Designing a minibinder against Pathogenicity locus

Target, Pathogenicity locus: MQQRTALPFPPPSRYIPPMSKTESIRNLKRIPGVGPSLSEDLYRLGFTSVSALADQDPQAMYDRLMELEGCHVDRCVLYVFRCAVYFASETQHDPARLKWWNWKDQS

Starting binder: GLPEEIIRRIIEFFRKDPDLKPHLRFIVKYGGLEEEENLRSSARQVKDMFELPDDAVEDAKRVLKMFLEDPKLFEAVLAAQ

This is the structural model for those sequences.
């Protein structure tokens, strides 16, 4: 059976391939307060997309990042992670809760 | 000037919510403000954090650059009453 050569750009065979690191970083940067540094950190923690953050534990993420860094990480990163999990977990968002500084410790 | 007005607004907001001081310090120190994409993103955060008008983003960028380039000024702003 002779295989026919497809036109210059053959279609994807079956499924969308897994995201590249570059695509993952771009996706993660959609999160409020997440820029190049924190998107890289989230990727190092094993999160390849915003959807992967849904229902995750922000405290565990923060603790794990400090373990990876081997040093203290600014507590504002925990606030960004709280906001990030909220962003990923809900389909509709209160605009005030998309401001990561509103996720500071209370009282 | 417009940067001066933004700085005065920042100081006013510190009185209402002192936790904004460490939050602004985080943006200035860890925001990677040397890169334009980060500077622009951080200016929008400052605009929202201190309830500035939408058209103040460019002036907020100037203020953030001032804080990055003049740490003594920034510390004075954080210490202002």
């Amino acid at each position: 059976m002779q295989q026919r050569t497809a036109l210059p750009f053959p279609p994807p065979s079956r499924y969308i391939p897994p995201m590249s690191k570059t695509e993952s970083i771009r996706n993660l940067k959609r999160i409020p307060g997440v820029g190049p540094s924190l998107s890289e950190d989230l990727y190092r923690l094993g999160f390849t997309s915003v959807s992967a953050l849904a229902d995750q534990d922000p405290q565990a993420m923060y603790d794990r990042l400090m373990e990876l860094e081997g040093c203290h990480v600014d507590r504002c990163v925990l606030y960004v992670f709280r906001c990030a999990v909220y962003f990923a977990s809900e389909t509709q968002h209160d605009p005030a809760r998309l401001k990561w500084w509103n996720w500071k410790d209370q009282s | 000037g417009l940067p001066e007005e933004i700085i005065r607004r920042i100081i006013e907001f510190f009185r209402k919510d002192p936790d904004l001081k460490p939050h602004l310090r985080f943006i200035v120190k860890y925001g990677g403000l040397e890169e334009e994409e980060n500077l622009r993103s951080s200016a929008r955060q400052v605009k929202d954090m201190f309830e500035l008008p939408d058209d103040a983003v460019e002036d907020a960028k100037r203020v953030l650059k001032m804080f990055l380039e003049d740490p003594k000024l920034f510390e004075a702003v954080l210490a202002a009453q």

All structures here are predictions, and each effect comes from comparing computed interfaces rather than from measurement.

Candidate 1. Asp19Pro and Ile27Val in the binder's helix 2, with Asp48Tyr in helix 3, give a design predicted to bind far worse than the start. In the starting design, Asp19 forms a salt bridge with target Lys104, Ile27 lies against target Trp100, and Asp48 rests on target Trp101. The variant cannot be placed on the target with confidence. Proline removes a charge and may disturb the helix, but any of the three substitutions could be responsible. The starting design remains the current lead.

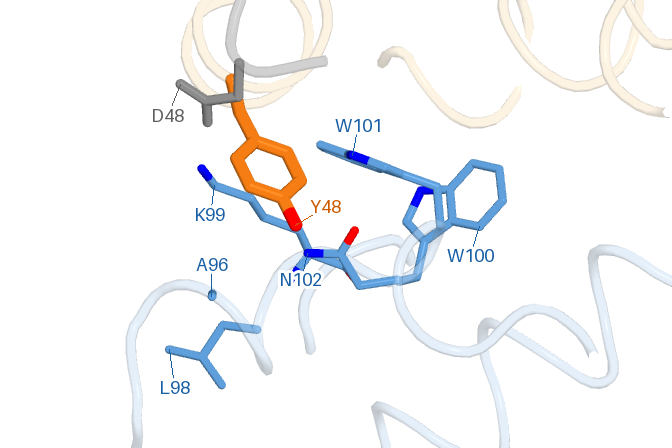
Asp48Tyr laid onto the earlier pose near target Lys99, Trp100 and Trp101, with the old side chain gray, the new one orange and target residues blue. The close-ups each come from a single predicted structure, whose polar contacts are dashed; a bond that most other predictions lack is treated as absent in the text.

Candidate 2. With Pro22Asp in helix 2 and Ser41Lys and Ser42Phe in helix 3, predicted binding is improved. Neither serine has a steady partner on the target. Lys41 now hydrogen bonds to the backbone of target Lys29, Ile31 and Val34, while Phe42 lies over target Gly33 and Gly35. Both plausibly suit this stretch, where a helix runs into a loop: backbone carbonyls welcome an ammonium group, and glycines let a flat ring approach the main chain. Position 22 only grazes target Cys76 before and after, and binder Phe26 trades target Asp74 and Val77 for Leu38. The individual contributions cannot be separated, and all three substitutions are carried forward.

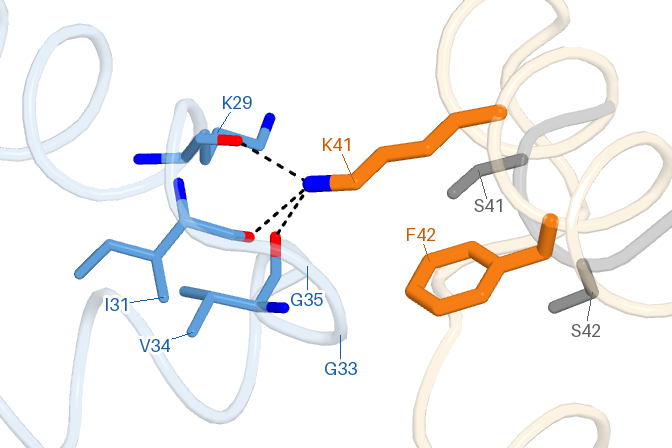
Ser41Lys and Ser42Phe beside target Lys29, Ile31, Gly33, Val34 and Gly35.

Candidate 3. Ile10Met in helix 1 and Asn38Asp in helix 3 are together computed to be favorable. Asn38 only brushes target Lys29 and Pro36, whereas Asp38 forms a salt bridge with the lysine and settles against the proline. Binder Tyr30 also gains packing against target Leu38 and Val77 and a hydrogen bond to target Asp41. Adding a complementary charge with little change in shape is an appealing explanation, although Met10, which has no lasting target contact, could help through the binder's fold. Both substitutions join the current lead.

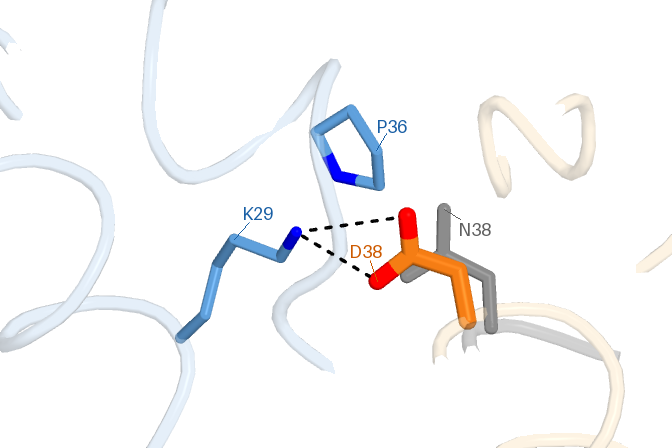
Asn38Asp with target Lys29 and Pro36.

Candidate 4. Phe26Asp in helix 2 is paired with Phe42Ala in helix 3, and predicted affinity falls steeply. In the current lead, Phe26 sits in a hydrophobic patch formed by target Leu38, Cys76, Val77, Val80 and Trp100, and Phe42 covers the target's loop glycines. The variant adopts a different pose, with Asp26 just reaching target Pro17 and Ala42 just reaching target Ile16. A carboxylate is probably costly to bury in that patch, and alanine offers little of the ring's surface, though the two effects are confounded here. Neither substitution is kept.

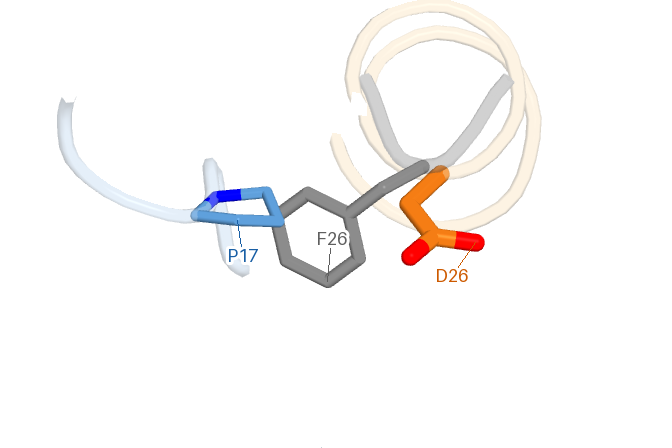
Phe26Asp near target Pro17, with the old binder laid onto the new pose.

Candidate 5. Lys41Glu, alone in helix 3, is computed to be strongly unfavorable. The lysine donates hydrogen bonds to the backbone of target Lys29, Ile31 and Val34, and with glutamate no reliable pose emerges. The likely reason is that a carboxylate cannot donate those bonds and would face the partial negative charges of the carbonyl oxygens. Since nothing else changes, the loss traces to position 41, and the current lead keeps its lysine.

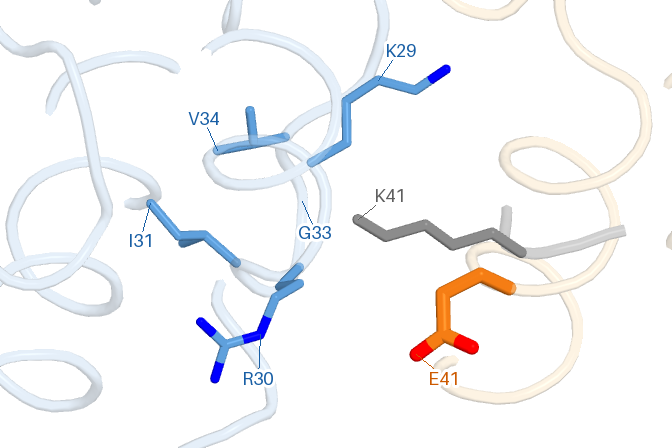
Lys41Glu laid onto the earlier pose, beside target Lys29, Arg30, Ile31 and Val34.

Candidate 6. Combining Tyr30Lys in helix 2 with Asp38Leu in helix 3 leaves predicted binding greatly reduced. Tyr30 lies against target Ser37, Leu38 and Val77 and hydrogen bonds to target Asp41, but Lys30 merely skims target Gly35, Pro36 and Ser37. Leu38 in the binder gives up the salt bridge to target Lys29 and makes only glancing contact with target Val34, Gly35 and Pro36. Binder Phe42 also loses target Gly35. Removing a ring and a charge pair together appears to loosen this whole side of the interface, and the current lead stands.

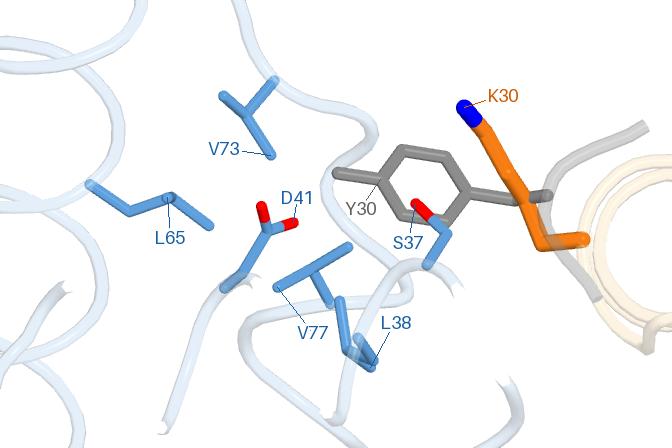
Tyr30Lys among target Ser37, Leu38, Asp41 and Val77.

Candidate 7. With Leu68Ala in helix 4, the binder is predicted to bind better. Neither leucine nor alanine has a steady target contact here. Elsewhere, binder Tyr30 gains packing against target Asp74 while losing target Ser37 and its hydrogen bond to target Asp41. These contacts do not readily explain the gain; an adjustment in how the binder's helices pack is one possibility. Ala68 is carried forward.

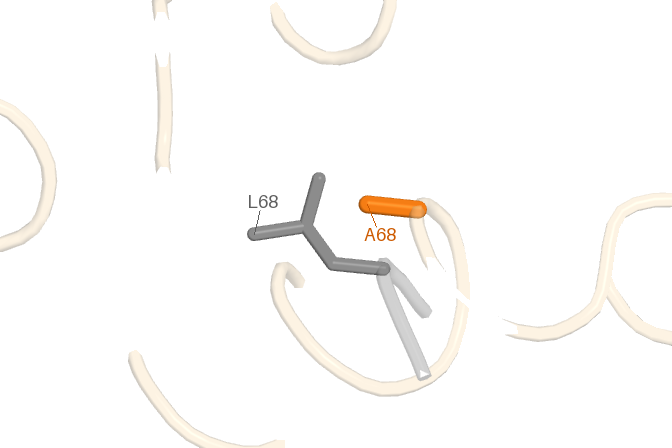
Leu68Ala, with no target residue close enough to be drawn.

Candidate 8. Asp22Tyr in helix 2 is computed to be unfavorable. Like the aspartate, the tyrosine only grazes target Cys76, so the larger side chain buys no new packing. Meanwhile binder Tyr30, two turns along the helix, loses target Leu38 and Val77. The substitution may shift how helix 2 sits on the target. Asp22 stays in the current lead.

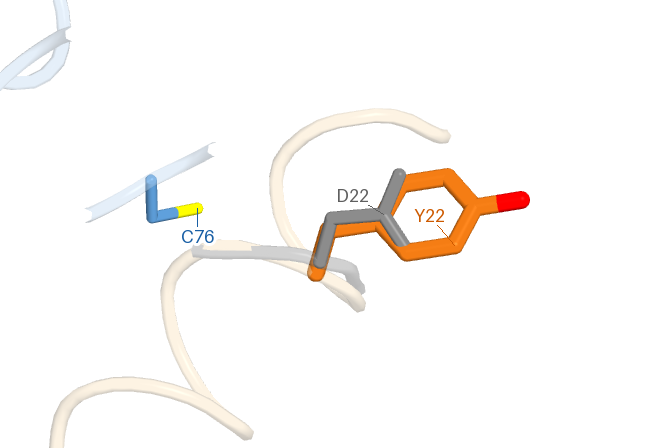
Asp22Tyr next to target Cys76.

Candidate 9. When Asp38Glu and Asp48Ala are made together in helix 3, predicted affinity falls. Glu38 still rests on target Pro36 but lacks the salt bridge to target Lys29, and nearby binder Lys41 loses its hydrogen bond to the backbone of target Ile31. Ala48 keeps the aspartate's contact with target Trp101 but not with Lys99. Since glutamate preserves the charge, side-chain length seems to matter for the bridge at position 38, though the trimming at 48 could also account for the outcome. Both aspartates are retained.

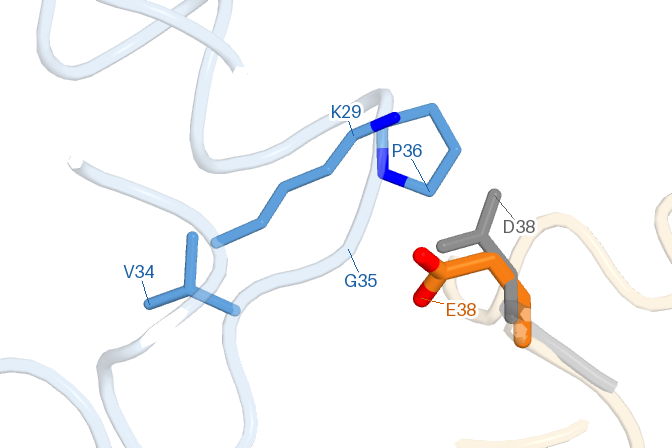
Asp38Glu with target Lys29, Val34, Gly35 and Pro36.

Candidate 10. This candidate carries His23Met in helix 2 with Asp38Asn and Lys41Leu in helix 3, and it is predicted to bind much worse. Met23 keeps the histidine's contacts with target Tyr79, Trp100, Trp101 and Lys104 and adds Cys76. Asn38 loses the salt bridge to target Lys29, and Leu41, whose side chain cannot hydrogen bond, only brushes target Val34 and Gly35. Binder Phe42 comes off both target glycines, and binder Phe26 exchanges target Leu38 for Asp74. A new salt bridge from binder Glu37 to target Lys29 evidently does not compensate. The contacts suggest that helix 3 loses its hold on the loop, although Met23 cannot be cleared. The current lead is unchanged.

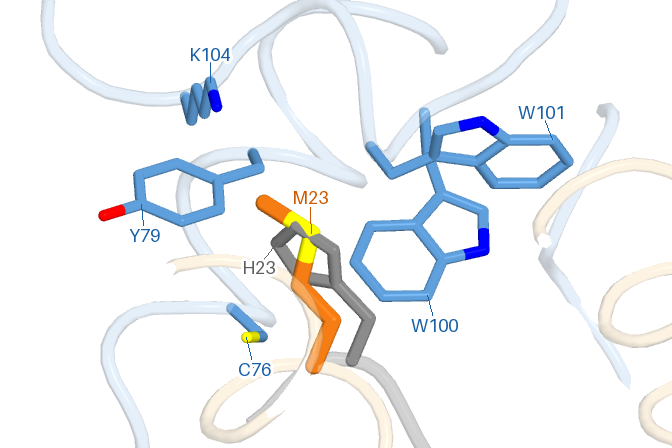
His23Met among target Cys76, Tyr79, Trp100, Trp101 and Lys104.

Candidate 11. Asp19Gln in helix 2, joined by Lys41Tyr and Gln45Arg in helix 3, is computed to be highly unfavorable. In the current lead, Asp19 pairs with target Lys104, Lys41 holds the target backbone, and Gln45 hydrogen bonds to target Trp100 while lying against Trp101. The variant has no trustworthy pose from which to read new contacts. The result fits the other losses of Lys41, but three polar positions change at once and the cost cannot be apportioned. None of the substitutions is kept.

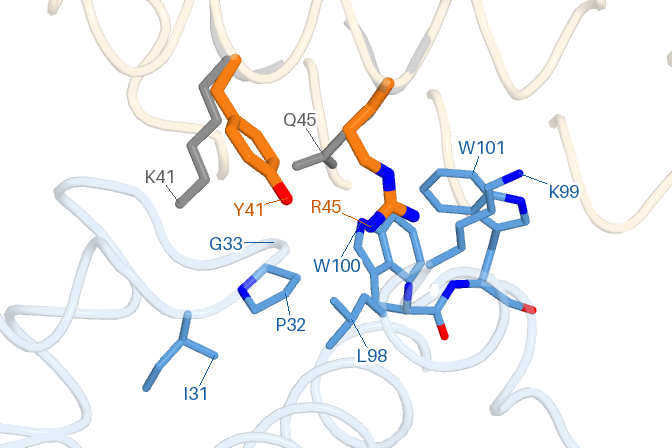
Lys41Tyr and Gln45Arg laid onto the earlier pose, near target Ile31, Gly33, Trp100 and Trp101.

Candidate 12. After Arg44Glu in helix 3, predicted binding is essentially unchanged. Neither side chain makes a persistent contact with the target, which is probably why a charge reversal is tolerated here and not at position 41, only a turn away. The current lead keeps Arg44.

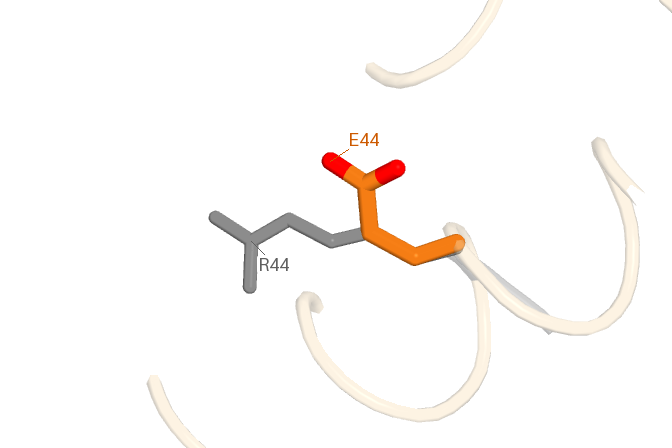
Arg44Glu, with no target residue near enough to show.

Candidate 13. Phe26Leu and Tyr30His in helix 2 are combined with Gln45Tyr in helix 3, and predicted affinity falls sharply. In the current lead, Phe26 fills the hydrophobic patch, Tyr30 covers target Leu38, Asp74 and Val77, and Gln45 meets the target's two tryptophans. No dependable placement is found for the variant. Leucine and histidine may cover the patch less well, and tyrosine may be too bulky at 45, but none is tested alone. The current lead stays as it is.

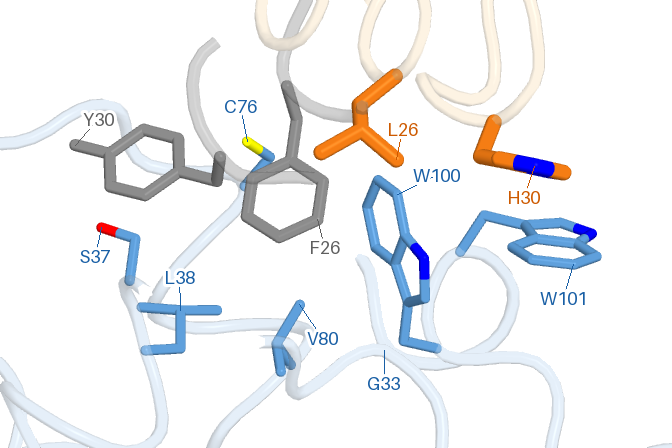
Phe26Leu and Tyr30His with target Ser37, Leu38, Cys76, Val80 and Trp100.

Candidate 14. With Phe26Trp in helix 2 and Gln45Trp in helix 3, the binder is predicted to bind far worse. Both original residues touch target Trp100, Phe26 through packing and Gln45 through a hydrogen bond, and the variant's pose is too uncertain to interpret. Two large indoles plausibly overcrowd this region, so more aromatic surface need not mean better packing. Both substitutions are dropped.

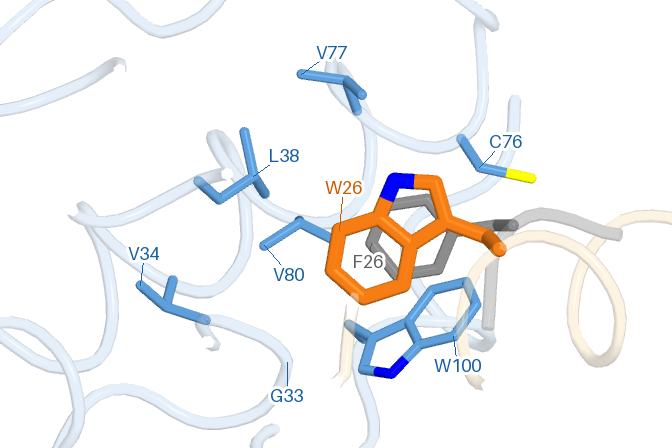
Phe26Trp with target Leu38, Cys76, Val77, Val80 and Trp100.

Candidate 15. Leu2Gly, in the binder's N-terminal loop, is computed to be about neutral. Position 2 has no stable target contact with either residue. Binder Phe42 picks up target Val34, with no evident benefit, and the current lead retains Leu2.

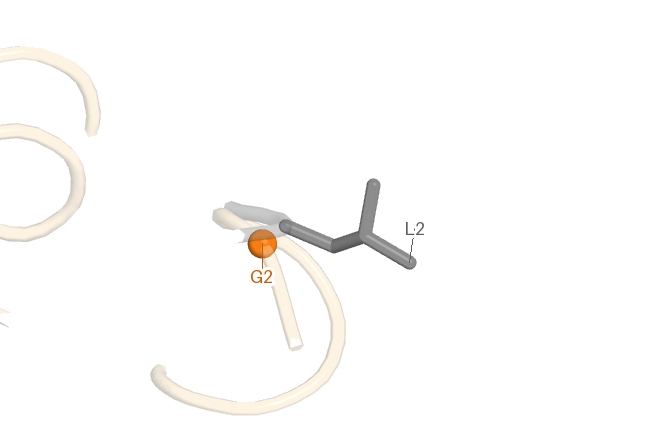
Leu2Gly, with no target residue within drawing distance.

Candidate 16. With Gln45Leu alone in helix 3, predicted binding is reduced. Leucine still lies against target Trp101 but cannot make the glutamine's hydrogen bond to target Trp100. Helix 2 is affected too: binder His23 loses target Lys104, and binder Tyr30 gives up target Leu38 and Asp74 for Ser37. This suggests that the amide helps position the binder in a way that nonpolar contact alone does not. Gln45 is kept.

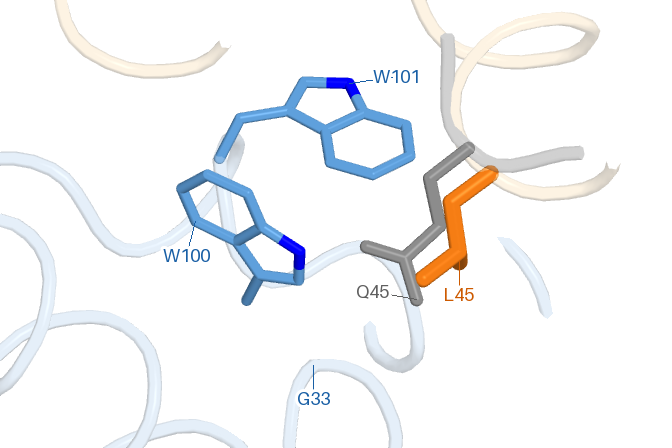
Gln45Leu beside target Gly33, Trp100 and Trp101.

The best design overall is candidate 7, which carries Ile10Met, Pro22Asp, Asn38Asp, Ser41Lys, Ser42Phe and Leu68Ala. It is predicted to bind far better than the start, and its interface is modelled with confidence.

Final binder: GLPEEIIRRMIEFFRKDPDLKDHLRFIVKYGGLEEEEDLRKFARQVKDMFELPDDAVEDAKRVLKMFAEDPKLFEAVLAAQ

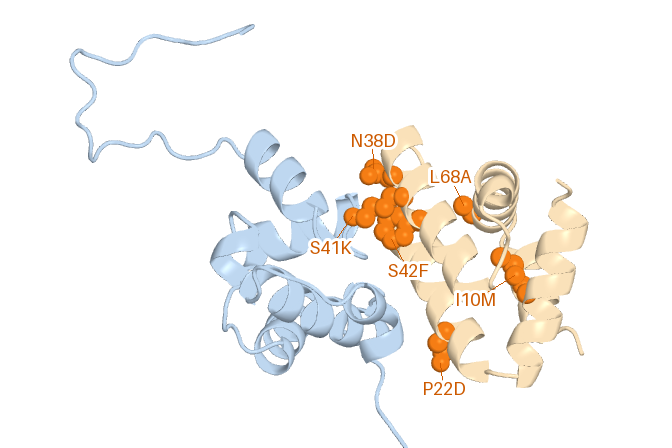
The whole final complex, with the target pale blue, the binder pale orange and side chains that differ from the start as orange spheres.

The predictions favor a binder that meets this target with helices 2 and 3. On helix 2 they favor Phe26 in the hydrophobic patch of target Leu38, Cys76, Val77, Val80 and Trp100, with Tyr30 alongside. On helix 3 they favor a short acidic side chain at 38 for target Lys29, a lysine at 41 to donate hydrogen bonds to the target backbone, a flat ring at 42 over target Gly33 and Gly35, and a glutamine at 45 to hydrogen bond to target Trp100. Single substitutions support Lys41 and Gln45, while the other preferences are inferred from combined changes and contacts. Binder His23, Ile27, Asp48 and Met49 complete the packing around the target's tryptophans, and binder Asp17 and Asp19 pair with target Lys104.

The predictions disfavor a negative charge at binder position 41, leucine at 45 and tyrosine at 22. Every combination that replaces Phe26, Tyr30 or Asp38, or enlarges position 45, also fares worse. Away from the interface, the substitutions at 2 and 44 make little difference, while alanine at 68 is favored for reasons the contacts do not reveal.